The target is a twin-arginine translocation pathway signal protein from Bacteroidota.

Target sequence: MERRVAVKNLVLAAGSVITLPSWMKAFGAGSPTHLSSFSASEQQILASITDTIIPAGNSIGALSVGVDKYFQKVVDDCYEKADQENVKKGLQQLEAAAQKEYSKSFTNCSQQERQALLEKWSRSQDKNEKEFFNLVKRETILGYNTSQQVLAGILNYKVAPGHYYGCVPLAPKAG

Starting minibinder sequence: SEEAEVEEAARYFPELGWIYDLNREEYERLRRWSERHPERNSPFLRENIADFAAILRALRAFLLALLRERRARQ

Modelled complex:
Amino acid sequence: MERRVAVKNLVLAAGSVITLPSWMKAFGAGSPTHLSSFSASEQQILASITDTIIPAGNSIGALSVGVDKYFQKVVDDCYEKADQENVKKGLQQLEAAAQKEYSKSFTNCSQQERQALLEKWSRSQDKNEKEFFNLVKRETILGYNTSQQVLAGILNYKVAPGHYYGCVPLAPKAG
Amino acid sequence: SEEAEVEEAARYFPELGWIYDLNREEYERLRRWSERHPERNSPFLRENIADFAAILRALRAFLLALLRERRARQ
């Protein structure tokens, strides 16, 4: 019973046990864990988004723990079809915005350019842009926190991704 | 009263409180999704809900431990 095993791997007293979330074990098995509905281009853009939100640096980044793959799976398995389609449309629209603003694919933009574009979308008057940003930020953080074994990262106060997301400011949660 | 202590701990440790709320909101979203779509209860959905439940339990325990340690240092 995997749920009972996951619970047994977590100790309530002071976070003395570190464990991997169940979805991370599937990725680490070396077998295909997920048939993605996302195209190769969409996967590359999504990987770049997660790398922008939680980049590698003094701590491990979202890409190294497979947050981009978590995002694809939660969308494929736990979203309404219309919402799945809206995610993919948002990826394509972000790519178009990168081409327009910087004459590059989003993946080829610098970290500063990608961050600037995502921050612009976070405050956009276009509801679709704003909602897309909020969604990708939220899923990136959730996937990362479950993959880094929240107890270990949180119990150490000094080890947060990018000093507690210091490399990418966290926008307020849109209502 | 445990809920009141968790809320108090989140005031002293606001970044941890923010993470707790984020995970709780996702847990509740996945639960609602499962209730709305019982025929689509995939293995990933079940494991993901269980993972968030375990994470929330650990975060609550950590918040409470920090609050009690703070109180003991006075």

None of these binders has been made or tested; all structures and binding effects are predictions.

Does the binder mutant E26A match, exceed or fall short of the starting design? Its predicted binding falls far short. E26, on the binder's second helix, forms a salt bridge with target R138 and rests against L142, close to the like-charged E139. Alanine has neither the charge nor the reach for that bridge, and the mutant cannot be placed reliably on the target. The starting sequence remains the working design.

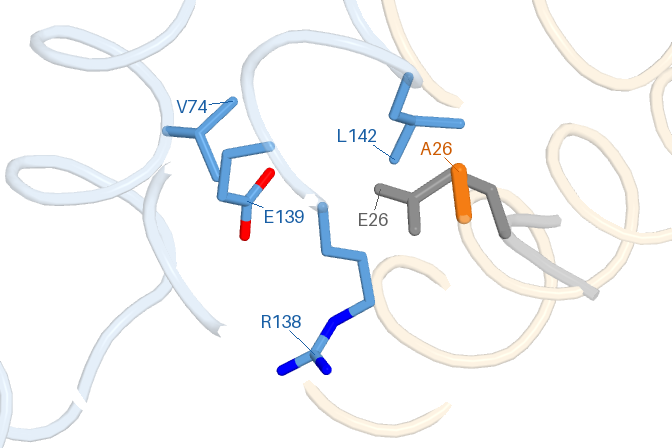
E26A, with the old side chain in gray, the new one in orange, and target V74, R138, E139 and L142 in blue. In every panel, a dashed line is a polar contact in that particular model; the text counts only contacts that most of the models share.

Might E26D be expected to bind more poorly? Yes, much poorer binding is expected. Aspartate keeps the negative charge but is one carbon shorter, and again no dependable bound arrangement emerges. Charge alone seems insufficient opposite target R138.

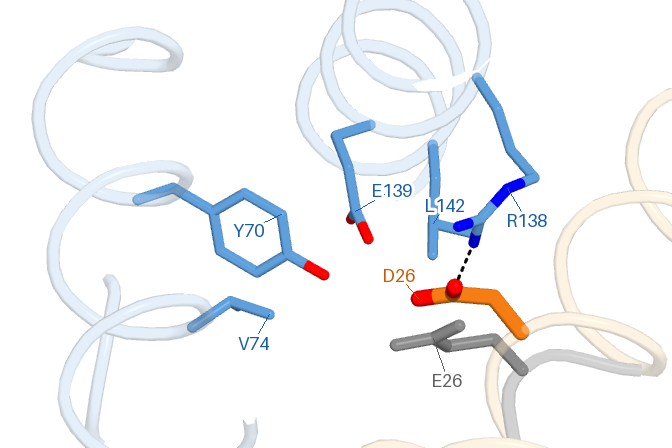
E26D beside target Y70, V74, R138, E139 and L142.

Does L22T favour or disfavour binding? It is predicted to disfavour it. L22, on the binder's second helix, lies against target I141 and L142, whereas the smaller, polar threonine reaches only L142. Binder R29 also loses its salt bridge with target E139. Poorer coverage of the hydrophobic patch is a likely cause, and leucine stays.

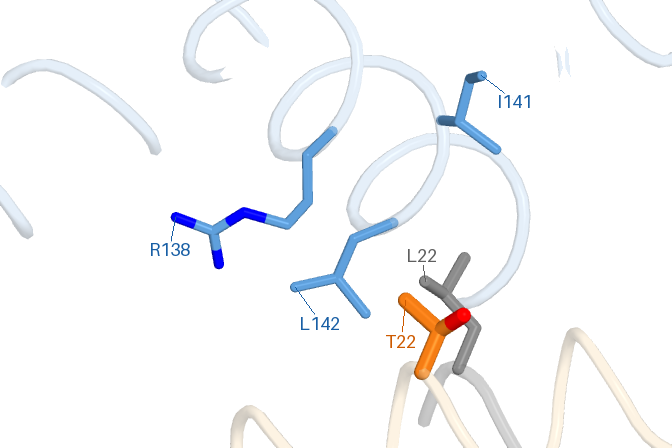
L22T with target R138, I141 and L142.

Does E26N make a better or a worse binder? A far worse one, by prediction. Asparagine can form hydrogen bonds, but it is shorter than glutamate and has no charge to pair with target R138. The mutant's placement is too uncertain for its contacts to be read.

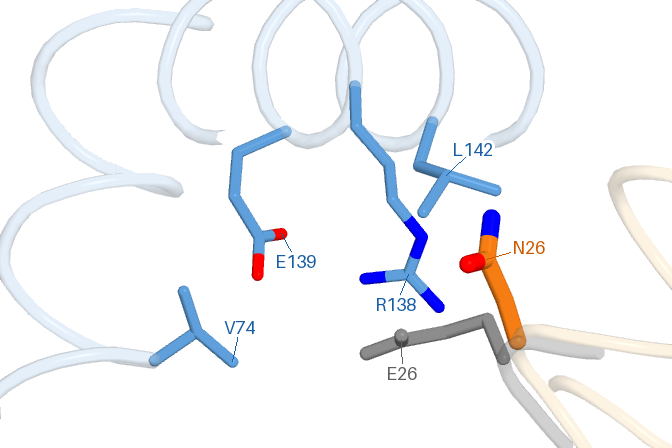
E26N, overlaid on the earlier design's pose, near target V74, R138, E139 and L142.

How does binding shift, if at all, with I19R? Predicted binding hardly shifts. This second-helix position trades a hydrophobic contact with target I154 for a hydrogen bond to N145, while binder R29 loses its salt bridge with target E139. The gains and losses may cancel, and the mutation is not kept.

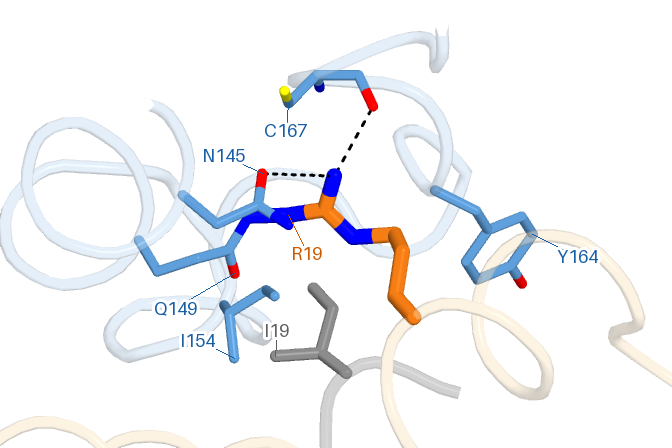
I19R among target N145, Q149, I154 and Y164.

Does R73A match, exceed or fall short of the working design? It exceeds it in predicted binding. Neither arginine nor alanine at this position on the binder's third helix makes lasting contact with the target, so the contacts do not explain the gain. R73A joins the working design.

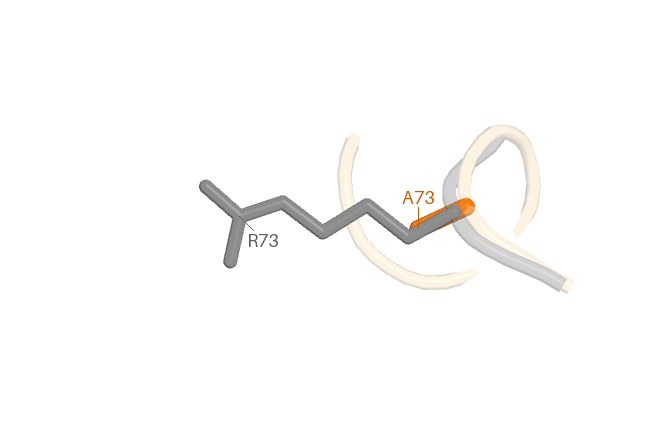
R73A, with the old binder overlaid on the new pose and no target residue close enough to draw.

Might W33F be expected to weaken binding? No, it should bind better. Tryptophan, on the binder's second helix, lies against target D77, C78, Y79 and E80 and hydrogen-bonds to the D77 backbone. Phenylalanine gives up D77 but keeps the others. The binder shifts, bringing its loop residue H37 against target E80 and letting its R40 hydrogen-bond to the backbone of target Y79. The smaller ring may allow the neighbouring loop to settle more closely. W33F is carried forward.

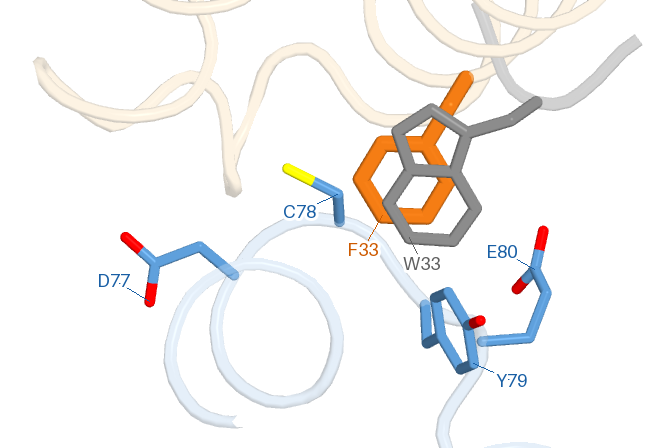
W33F with target D77, C78, Y79 and E80.

Does D51R favour or disfavour binding? It favours it in the prediction. Aspartate, on the binder's third helix, touches target P21 and hydrogen-bonds to S22. With arginine the binder repositions, and the long side chain lies against target W23, F27 and T146, hydrogen-bonding to both the side chain and backbone of T146. Binder I55 also gains contact with target L151. Arginine probably suits this site because it can rest along aromatic rings while donating hydrogen bonds from its tip. D51R enters the working design.

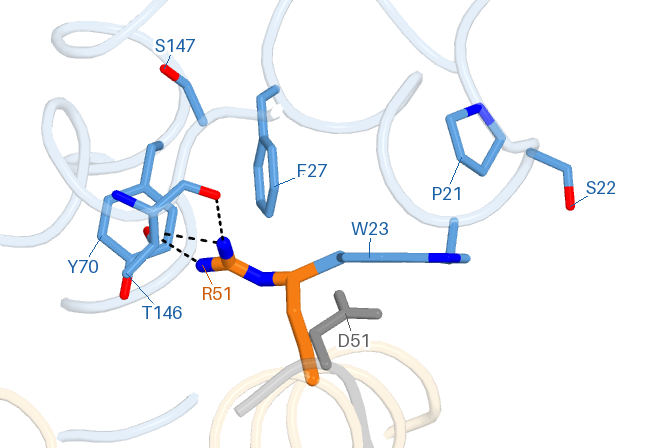
D51R among target P21, S22, W23, F27 and T146.

Does W18Y make a better or a worse binder? Neither; computed binding stays comparable. In the working design, W18 on the second helix touches target I141 and P172. Tyrosine meets target Y165 instead, perhaps an even exchange, and tryptophan stays.

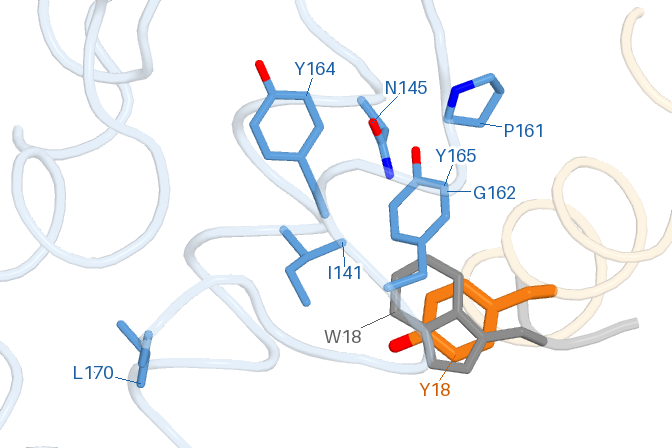
W18Y near target I141, Y164, Y165 and L170.

How does binding shift, if at all, with W18F? No real shift is predicted. Phenylalanine only grazes target I141 and loses P172, while binder N23 gains a hydrogen bond to target N145. The full bulk of tryptophan appears unnecessary, but the smaller ring offers no advantage and is not kept.

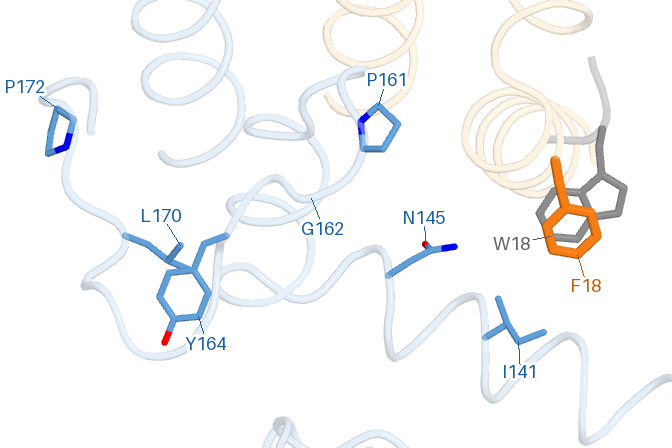
W18F near target I141, N145, L170 and P172.

Does E26D, now made in the updated working design, match, exceed or fall short of it? It falls short in predicted binding. This time aspartate keeps the salt bridge with target R138 and the contact with L142, still close to E139. The partners are unchanged and do not explain the loss, though the shorter side chain may meet them with poorer geometry.

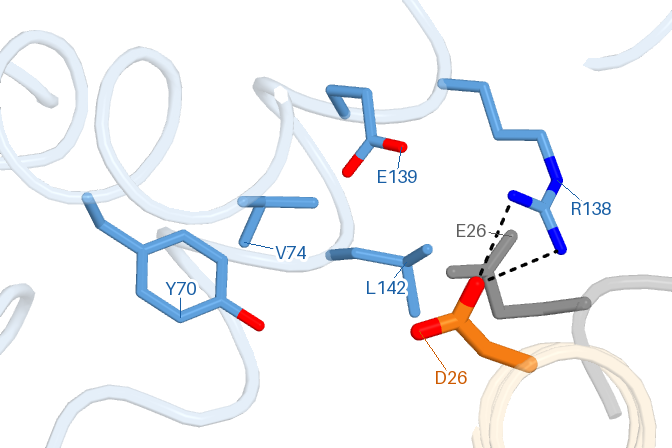
E26D with target Y70, V74, R138, E139 and L142.

Might W18L be expected to bind more poorly? No, binding should be similar. Leucine loses tryptophan's contacts with target I141 and P172 and finds no stable replacement. Together with the aromatic substitutions, this suggests that binder position 18 contributes little. The working design is unchanged.

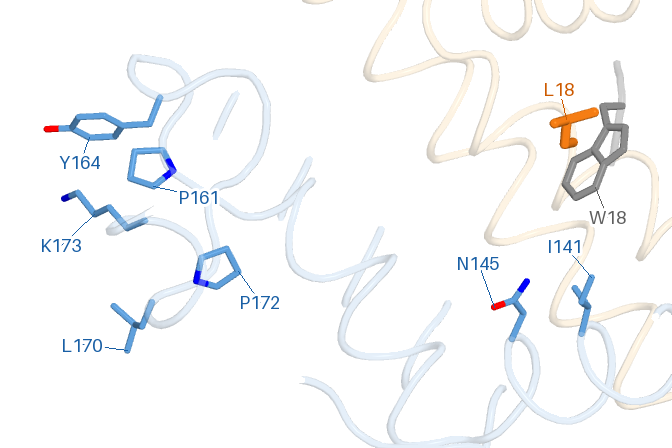
W18L near target I141, L170, P172 and K173.

Does F62Y favour or disfavour binding? It is predicted to do neither. Phenylalanine on the binder's third helix touches target L155, and tyrosine adds V7 and Y157. Elsewhere, binder I19 and I55 gain contacts while R51 loses target W23. A broader footprint need not mean a better design, and F62 stays.

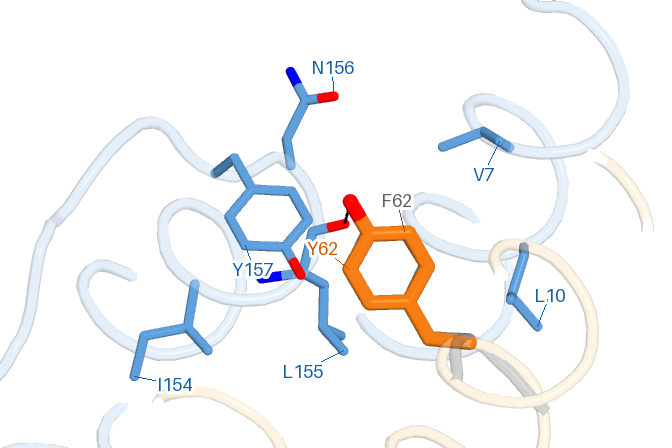
F62Y, with the old binder overlaid on the new pose, near target V7, L155 and Y157.

Does L45H make a better or a worse binder? Neither; modelled binding is comparable. Both side chains rest against target C78 from the binder's third helix, so this contact seems to tolerate a more polar residue. Leucine is retained.

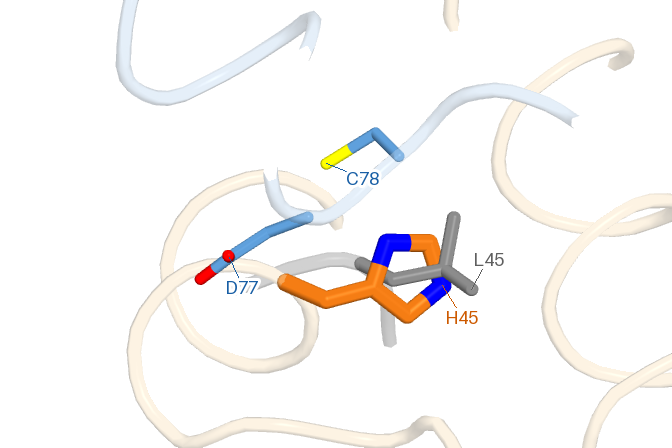
L45H beside target D77 and C78.

How does binding shift, if at all, with R51G? Predicted binding shifts downward. Glycine only brushes target P21, giving up arginine's contacts with W23 and F27 and its hydrogen bonds to T146. Those losses probably account for the decline, and glycine may also loosen the helix. Arginine stays.

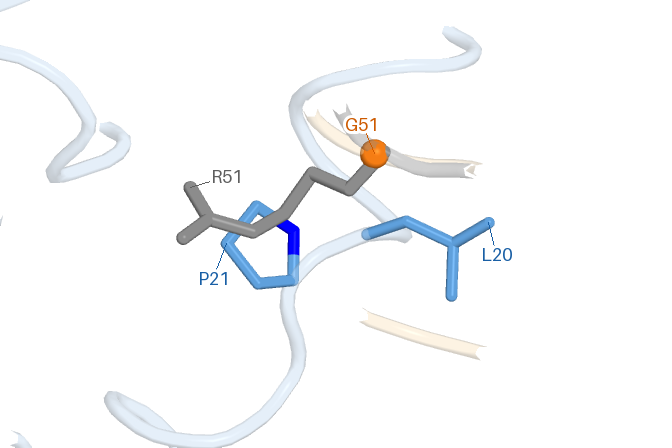
R51G, with the old binder overlaid on the new pose, near target L20 and P21.

Does F52G match, exceed or fall short of the working design? It is predicted to fall short. Phenylalanine on the binder's third helix covers target L142 and T146, and glycine holds neither. Hydrogen bonds from binder N48 to target Y70 and from binder R51 to the target's T146 side chain also disappear. The ring likely both fills a hydrophobic site and supports its neighbours, and it is retained.

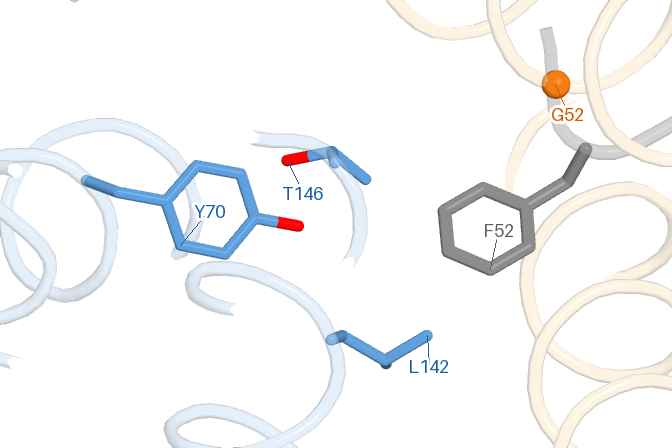
F52G with target Y70, L142 and T146.

Might L16M be expected to weaken binding? No, similar binding is expected. Leucine on the binder's second helix just skims target I154, while the longer methionine sits against it more fully. That extra contact appears to add little, and the mutation is left out.

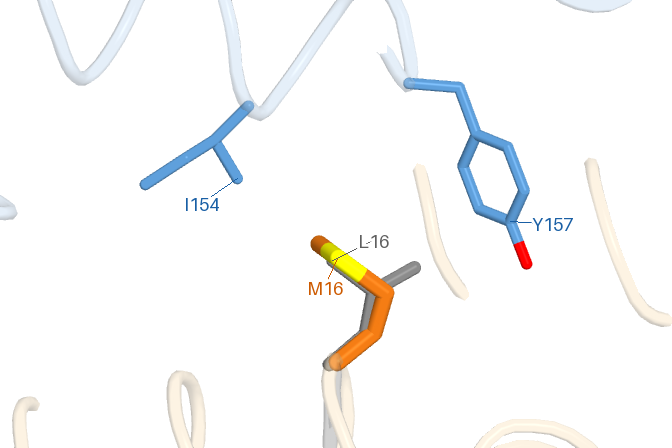
L16M, with the old binder overlaid on the new pose, near target I154 and Y157.

Does E26R favour or disfavour binding? It strongly disfavours it in the prediction. Arginine still touches target L142 and now forms a salt bridge with E139, but it puts a positive charge beside R138, glutamate's former partner. The binder shifts, and its I19 and L22 lose target P161 and I141, respectively. Repulsion and extra bulk plausibly outweigh the new bridge, so E26 stays.

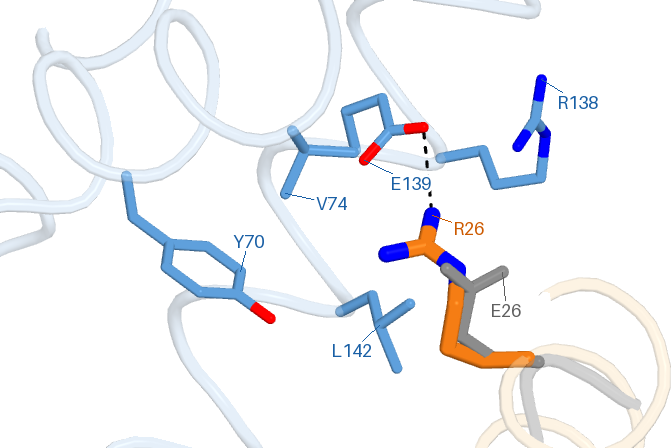
E26R, with the old binder overlaid on the new pose, near target R138, E139 and L142.

The best design overall carries W33F, D51R and R73A, and it is predicted to bind far better than the start, with a confidently modelled interface.

Final sequence: SEEAEVEEAARYFPELGWIYDLNREEYERLRRFSERHPERNSPFLRENIARFAAILRALRAFLLALLRERRAAQ

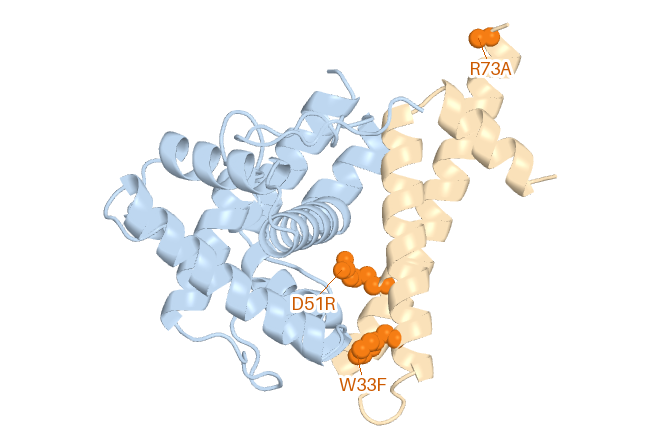
The whole final complex, with the target in pale blue, the binder in pale orange and the side chains that differ from the start as orange spheres.

The predictions favour, above all, glutamate at binder position 26, facing target R138. Around it they favour substantial hydrophobic side chains: binder L22 against target I141 and L142, and binder F52 against target L142 and T146. Arginine is preferred at binder position 51, where it reaches target W23, F27 and T146, and phenylalanine is preferred to tryptophan at 33, beside target C78, Y79 and E80. Alanine at binder position 73 also helps, for reasons the contacts leave open.

Binder positions 16, 18, 19, 45 and 62 accept the substitutions tried with little predicted effect. The changes to avoid, by these predictions, are shortening, neutralizing or reversing the charge of the side chain at 26, placing a small polar residue at 22, and cutting 51 or 52 back to glycine.